Side-chain replacements in a minibinder against a DUF2487 domain-containing protein

Target, a DUF2487 domain-containing protein from Bacilli, or possibly one domain of it: MNWTAKDLDTYLQQTEYIDTLLVPLVKVETDLDKMKNGASSTDFLMNLTMFIETQFKGRMVLVPPFSYTPSVDLAQMGRTWSEDLSRMPFKHIFFLTTDPAWTSTELAGEVIWLPAIPLESMDAKLRQSILEDQLRQLVPKFSAAWAGQ

Starting binder, 72 residues: MSKEEQFLEVLKQRRKLFDRVVYGIDSDDDDASLEGFDILANLARRPGRPFNAAQRAEHDALTQRKMDLLNQ

Here is the predicted structure of the unmutated complex.
């Protein structure tokens, strides 16, 4: 499911089966020297999370990216997001990020950190192959959560 | 082979090893996509099988080669 009114109409009728939230965490770089690499990292993460949603339609809801700038206090922001997301009926929450700072920050769900791959410089076949390779590495984490751990 | 061809071949070998070991799926289609795992929804209630030490070493070597080719 995507975060649209139409998809959410379907979700609200199937909340028992659509039990997983997918949350991209996007760092918006503000230094000119970092902006291009930051944008490339965001492009990778958004392509990957959209690809994951497509593969697991009927179980996952992909939310709009949770975006932040470099000076934000991640511990405080993470607590606020975790509190708010915990009010939702999702059994499983996966946070996907290319920012390694989240691996040491507490969130109410599983944090998946991935090094960014610059997909924008690649043709469609290579992009697809990379997205499939990345998703395969994530499937055991989804499967373990869905099996009741 | 070109670097791109070498990279694509590493991704194929990673896929074939992973699918065979973790989920018991042996595909003879070199270009098989994850959508060929329609049964993954049925497997979602069970964790995949772990690699043994030799399989972990093979998968780690393929991962390292993937990263080396990506960074060239």
């Amino acid at each position: 499911m995507n975060w649209t009114a139409k998809d959410l109409d379907t979700y609200l009728q199937q909340t028992e089966y659509i039990d997983t939230l997918l949350v991209p965490l996007v760092k918006v770089e503000t230094d000119l020297d970092k902006m291009k690499n930051g944008a490339s990292s965001t492009d990778f993460l958004m392509n990957l999370t959209m690809f994951i949603e497509t593969q697991f339609k009927g179980r996952m809801v992909l939310v709009p990216p949770f975006s932040y700038t470099p000076s934000v206090d991640l511990a405080q922001m993470g607590r606020t997001w975790s509190e708010d997301l915990s009010r939702m009926p999702f059994k499983h929450i996966f946070f996907l990020t290319t920012d390694p700072a989240w691996t040491s920050t507490e969130l109410a769900g599983e944090v998946i950190w991935l090094p960014a791959i610059p997909l924008e410089s690649m043709d469609a076949k290579l992009r697809q192959s990379i997205l499939e390779d990345q998703l395969r590495q994530l499937v055991p984490k989804f499967s373990a959560a869905w099996a009741g751990q | 082979m070109s670097k791109e061809e070498q990279f694509l071949e590493v991704l194929k070998q990673r896929r074939k090893l992973f699918d065979r070991v973790v989920y018991g799926i042996d595909s003879d289609d070199d270009d098989a996509s994850l959508e060929g795992f329609d049964i993954l929804a049925n497997l979602a209630r069970r964790p995949g099988r772990p690699f043994n030490a030799a399989q972990r070493a093979e998968h780690d070597a393929l991962t390292q080669r993937k990263m080396d080719l990506l960074n060239q």

The site centred on a largely helical stretch of the target, from L126 to W146. In the starting design, the binder's first helix laid F7, L8 and L11 against a patch around target L126 and I130, while binder R14 and D19 formed salt bridges with target D133 and R136, respectively. The second helix reached target W146, and the third met target I117 and D133.

All structures and outcomes here were computed, not measured in an assay. Each mutant was made from, and compared with, the best design so far, called the template. Residues belong to the binder unless marked as the target's.

1. R15E + L43M altered two helices. R15, in the first, had rested against target R136 despite their shared positive charge, and L43, in the second, had grazed target S143. Set against the template, the mutant was predicted to bind worse. It had no reliable placement on the target, so its contacts could not be read. Glutamate might seem a natural partner for a target arginine, but its effect could not be separated from the methionine's.

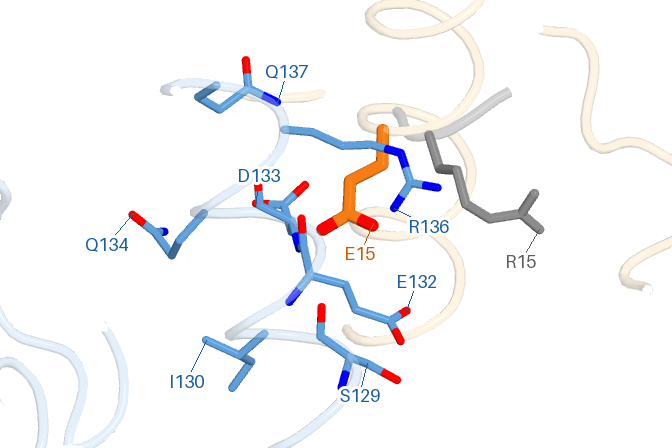
R15E laid onto the template's pose near target E132, D133, R136 and Q137, with the old side chain gray, the new one orange and target residues blue. The close-ups each come from a single predicted structure, whose polar contacts are dashed; a bond that most other predictions lack is treated as absent in the text.

2. L34P + E35Q changed the loop before the second helix, where L34 had brushed target E132 and R136 and E35 had no consistent partner. According to the prediction, the pair likely diminished binding. No trustworthy arrangement of the complex emerged. Proline restricts the backbone and may have distorted the loop, although the lost charge could also have mattered.

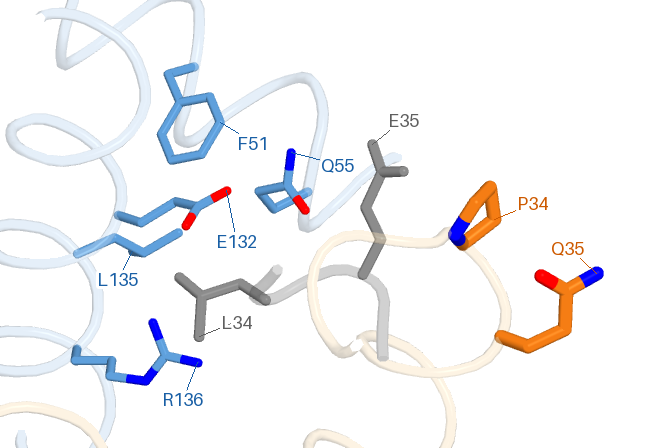
L34P + E35Q laid onto the template's pose, with target F51, Q55, E132, L135 and R136.

3. I39W put a large aromatic side chain on the second helix, where isoleucine had made no lasting contact with the target. The modelled interface bound worse. The binder's position was uncertain, leaving no contacts to explain the result.

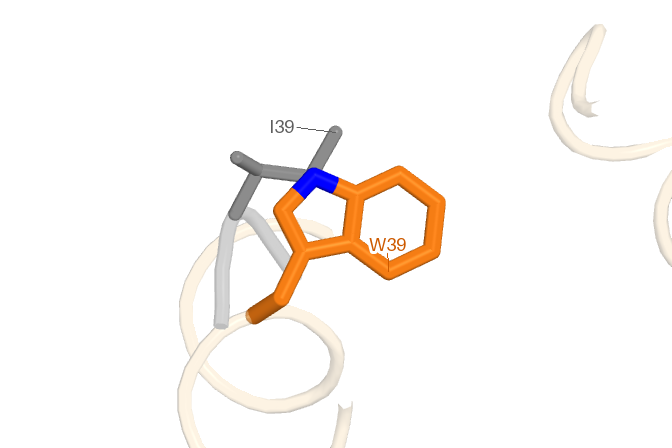
I39W laid onto the template's pose.

4. F18V shrank a first-helix residue that had lain against target R136, Q137 and P140. Predicted binding deteriorated, and the mutant could not be placed with confidence. Valine probably fell short of the surface the ring had covered, and its branching close to the backbone also suits helices less well.

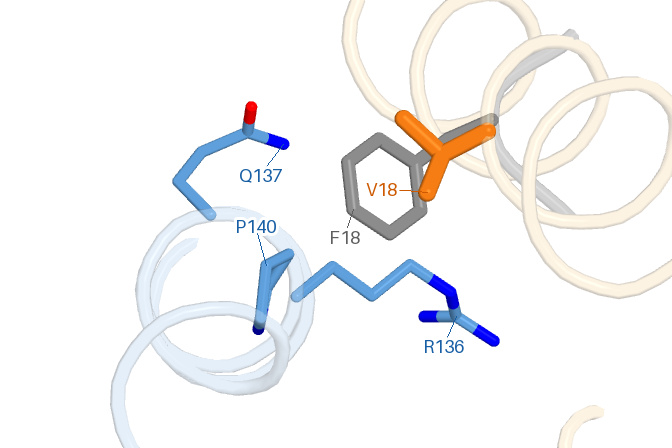
F18V laid onto the template's pose, with target R136, Q137 and P140.

5. R15Y exchanged the arginine beside target R136 for an uncharged aromatic residue. In computed binding, this mutant underperformed the template. Its pose was unresolved, so the cause remained unclear. Removing an apparent charge repulsion was evidently not enough to help.

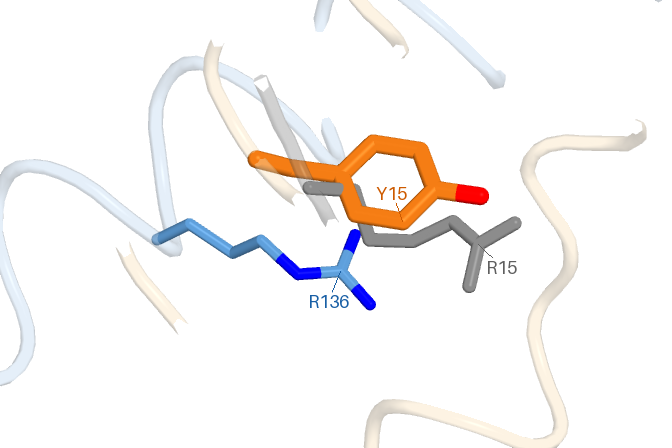
R15Y beside target R136.

6. L70F enlarged a third-helix residue that had touched target I117. With this replacement, predicted affinity decreased. There was no dependable pose to inspect, but the rigid ring may have fitted less easily than leucine, even though both are hydrophobic.

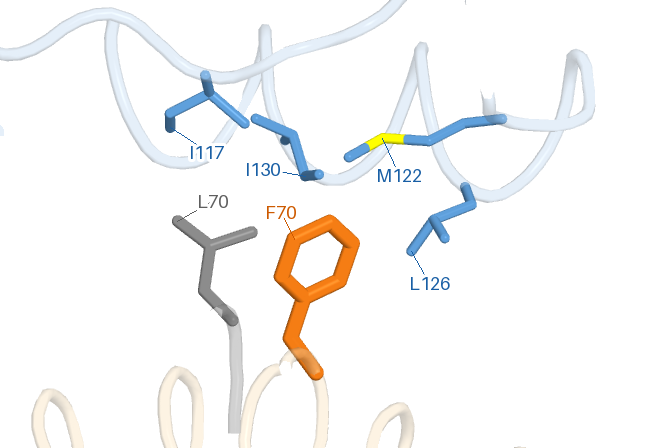
L70F with target I117, M122, L126 and I130.

7. L8H + L43K made two leucine positions polar. L8 had sat against target L126, and L43 had only skimmed target S143. The mutant's computed binding was judged worse than the template's, and no convincing complex formed. Loss of hydrophobic surface was a plausible cause, at either position or both.

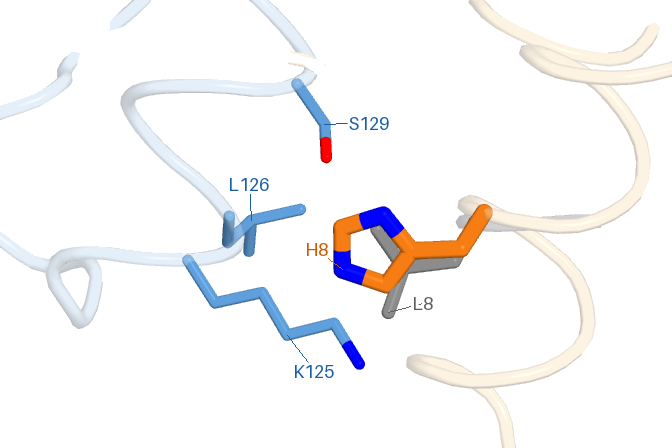
L8H laid onto the template's pose, with target K125, L126 and S129.

8. G48P replaced a loop glycine, just after the second helix, that had no regular contact with the target. The prediction indicated that it likely enhanced binding, and this mutant became the template. P48 settled against target P140 and S143, and the binder shifted. Y23 now lay against target R136 and hydrogen-bonded to its backbone, the L34 backbone bonded to target E132, and E4 left target L126. Proline probably helped both by supplying a small nonpolar surface and by stiffening a flexible loop.

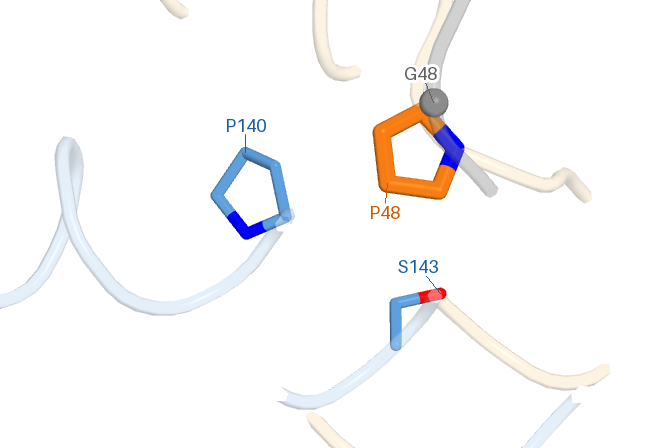
G48P with target P140 and S143.

9. I39W was tried on the new template, in which I39 had come to lie against target Q55, F56, L135 and V139. The interface was predicted to bind far worse. The mutant lacked a reliable pose. One reading was that isoleucine already filled the available space in this arrangement, leaving too little room for tryptophan.

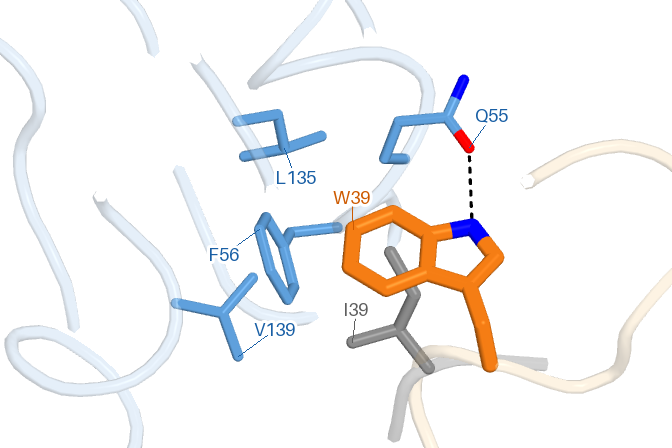
I39W with target Q55, F56, L135 and V139.

10. L34E + L70G removed two leucines. L34 had contacted target E132, L135 and R136, with a backbone hydrogen bond to the first of these, and L70 had met target I117. Expected binding deteriorated sharply, and the binder's placement became uncertain. Glutamate may have been repelled by target E132, while glycine offered no side chain and may have loosened the third helix.

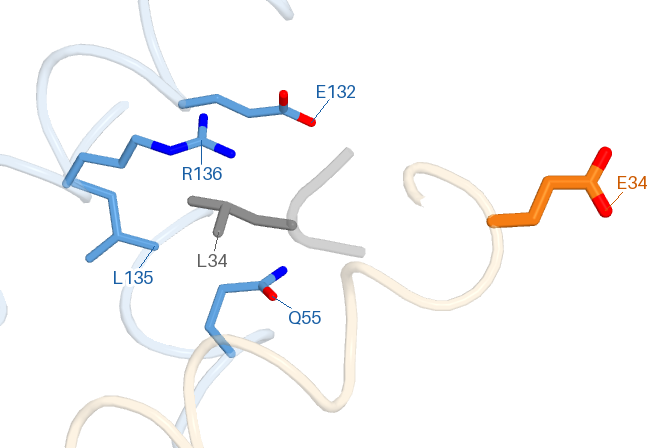
L34E laid onto the template's pose, with target Q55, E132, L135 and R136.

11. F7V + L34F made one hydrophobic residue smaller and another larger. F7 had covered target L126 and I130, and L34 had lain among target E132, L135 and R136. The pair outperformed the template in predicted binding and was carried forward. V7 kept only target L126, whereas F34 added target F51 and Q55 to leucine's partners. Nearby, the G36 backbone hydrogen-bonded to target Q55, and F37 took over target F56 from I39. The loop's wider reach may have helped, but neither replacement was tested alone on this template.

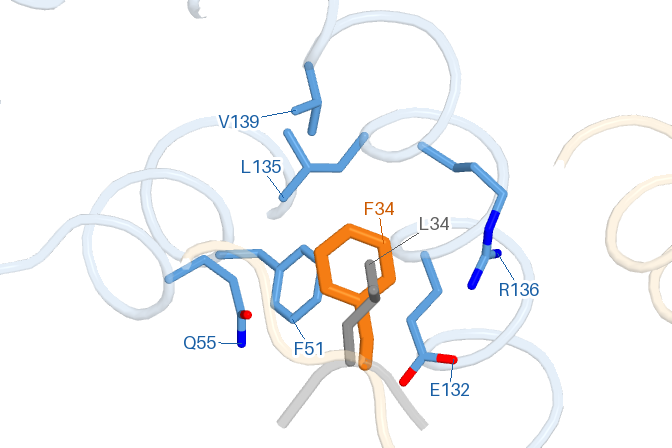
L34F with target F51, Q55, E132, L135, R136 and V139.

12. I39W was now made in a template where I39 touched only target V139. As a result, computed affinity increased, and the replacement was kept. W39 spanned target Q55, F56 and V139. Y23 and L43 also gained target V139, and L40 reached target R59, although G36 and F37 lost their recent contacts. The same replacement had fared worse twice, so its value depended on its surroundings. The preceding changes had probably left a gap that the large ring could fill.

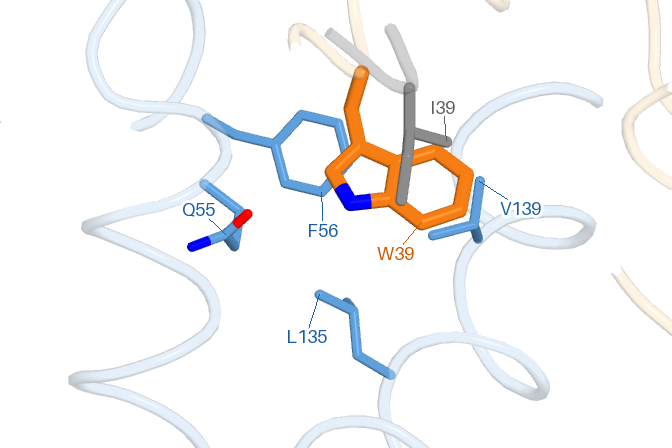
I39W with target Q55, F56, L135 and V139, the old binder laid onto the new pose.

13. F37S + L40Q introduced two polar side chains. F37, in the loop, had only brushed target Q55, but L40, in the second helix, had nestled among target F56, G58, R59 and W146. Modelled binding was judged far worse than the template's. S37 had no stable partner, Q40 merely grazed target Q55, and F34, W39 and L43 each lost some packing. Since L40 had been the more engaged residue, its loss from a partly aromatic patch was the likelier cause, though this was not isolated.

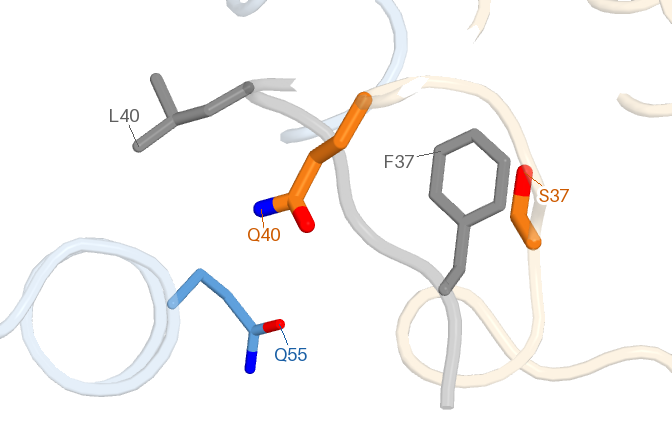
F37S + L40Q with target Q55, the old binder laid onto the new pose.

14. A32N + F34H changed two loop residues. A32 had lightly touched target E132, while F34 had contacted target F51, Q55, E132, L135 and R136 and made the backbone bond to target E132. By the prediction, the pair likely diminished binding greatly. N32 found no steady partner, and H34 scarcely reached target E132. The binder shifted, and Y23 lost its hold on target R136 and P140. Histidine was perhaps too polar to stand in for phenylalanine, though asparagine may have contributed.

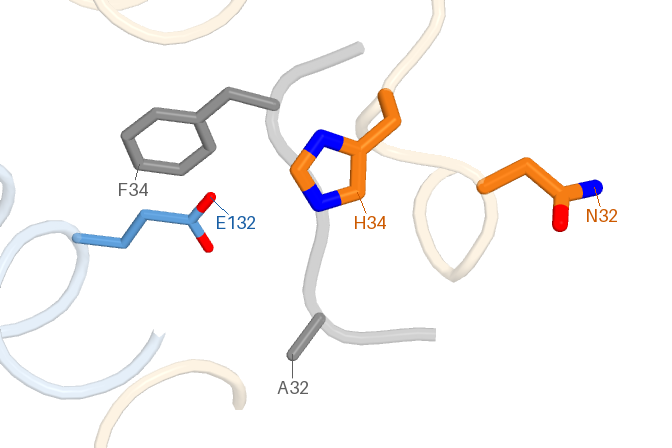
A32N + F34H with target E132, the old binder laid onto the new pose.

15. F34Q changed only the phenylalanine that had bridged target F51 and Q55 to the helix bearing target E132 and R136. The modelled interface bound far worse. Q34 made no persistent contact, the binder moved again, and Y23 lost its hydrogen bond to target R136. This single replacement suggested that a nonpolar residue at position 34 anchored the loop and helped keep other contacts aligned.

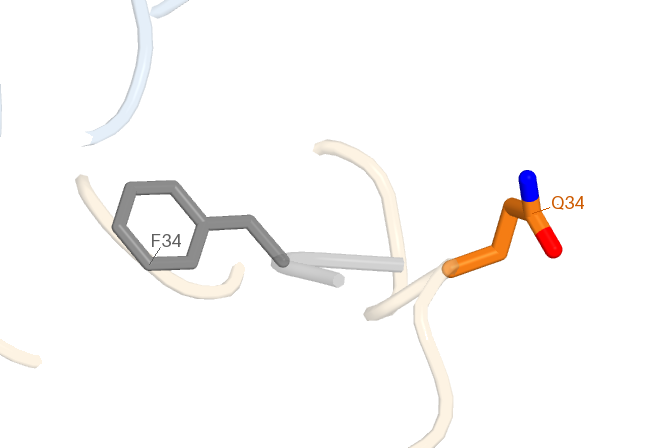
F34Q, with the old binder laid onto the new pose.

16. L11F enlarged a first-helix leucine that had fitted against target S129, I130 and D133. Predicted binding deteriorated severely. Despite its size, F11 kept no steady contact, while L8 lost target K125 and F34 lost target Q55. The ring probably could not fit where leucine had sat between the two helices.

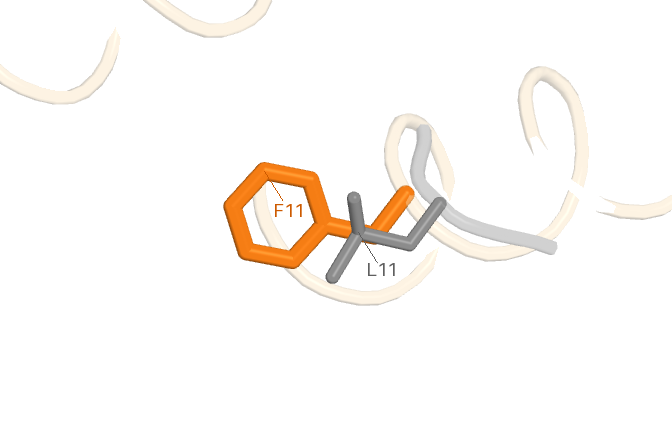
L11F, with the old binder laid onto the new pose.

17. F34L returned leucine to the position where phenylalanine had touched target F51, Q55, E132, L135 and R136. This mutant outperformed the template in computed binding and took its place. L34 retained target F51, E132 and R136, along with the backbone hydrogen bond. W39 gained a hydrogen bond to target Q55 and contact with target R136. The smaller leucine may have given tryptophan room to settle, since the two positions shared one patch of the target.

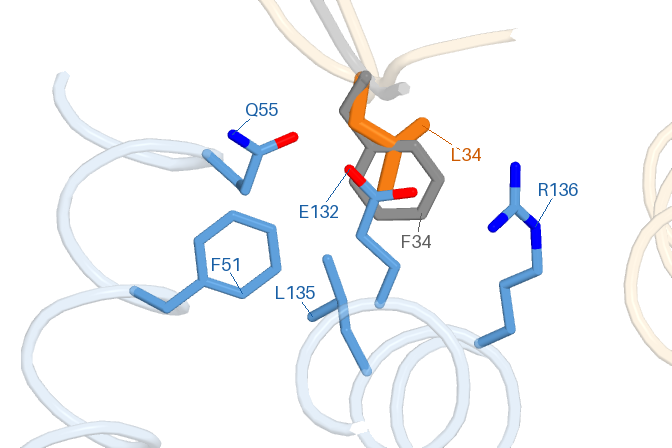
F34L with target F51, Q55, E132, L135 and R136.

18. E4F + R15Y replaced two charged first-helix residues with aromatic ones. In this template, E4 had rested on target L126 and R15 on target R136. Expected affinity decreased steeply. Yet F4 touched target S121, M122 and L126, Y15 stayed against target R136, and the A32 backbone gained a hydrogen bond to that arginine. The contacts did not explain the loss, although R15Y alone had also been unfavorable earlier.

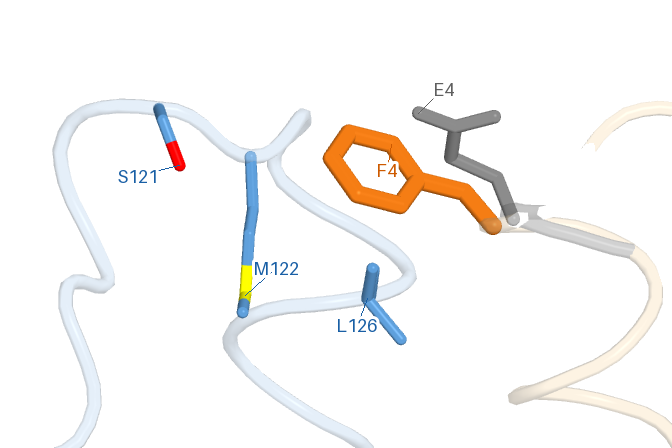
E4F with target S121, M122 and L126.

19. L34Y + W39M changed both residues at the shared patch. L34 had contacted target F51, E132 and R136, and W39 had covered target Q55, F56, L135, R136 and V139. Against the template, predicted binding was judged far worse. Y34 only skimmed target R136, M39 had no lasting contact, and the binder shifted, breaking the hydrogen bond from Y23 to target R136. Tyrosine's hydroxyl may have been hard to accommodate, and methionine lacked tryptophan's broad face and hydrogen-bond donor.

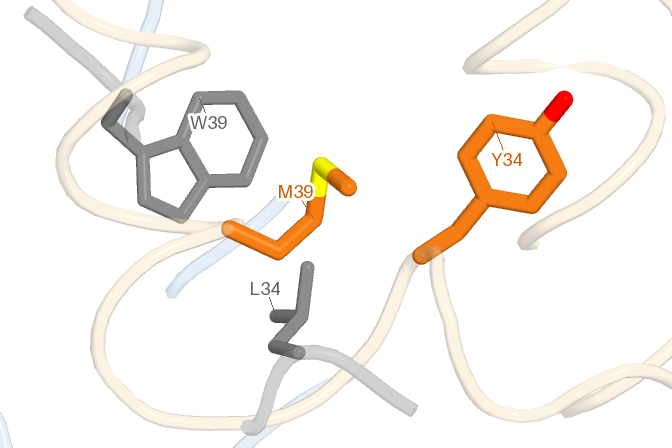
L34Y + W39M, with the old binder laid onto the new pose.

The best design overall was mutant 17, which differed from the start by F7V + I39W + G48P, position 34 having returned to leucine. It was predicted to bind far better than the starting design, with a confidently modelled interface.

Its sequence: MSKEEQVLEVLKQRRKLFDRVVYGIDSDDDDASLEGFDWLANLARRPPRPFNAAQRAEHDALTQRKMDLLNQ

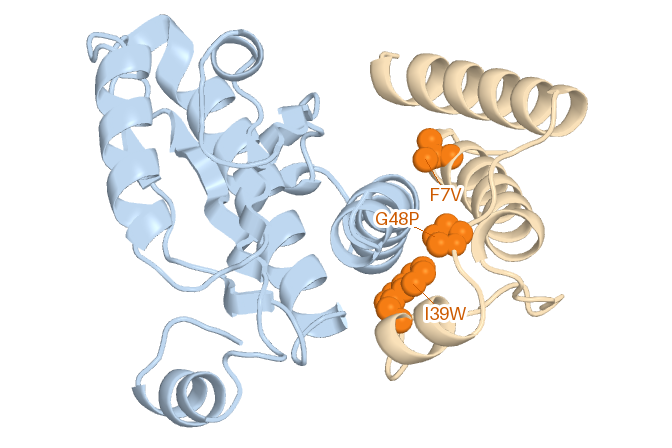
The whole final complex, with the target pale blue, the binder pale orange and the side chains that differ from the start as orange spheres.

Along the target's main helical stretch, the predictions favored leucine at binder position 11 and phenylalanine at 18. In the best design, V7 and L8 covered target L126, R14 and K66 paired with target D133, D19 paired with target R136, and Y23 hydrogen-bonded to that arginine's backbone, although none of these was varied alone. Proline was preferred to glycine at position 48, beside target P140 and S143.

Around target F51, Q55, F56 and W146, the predictions favored a hydrophobic group of L34, W39 and L40, with L43 alongside. Position 34 did best with a nonpolar side chain, and leucine surpassed phenylalanine once W39 was present. Tryptophan at 39 was favored only in designs that already carried V7 and P48. The predictions argued against polar residues at 34 and probably 40, phenylalanine at 11 or 70, valine at 18, and tyrosine in place of R15.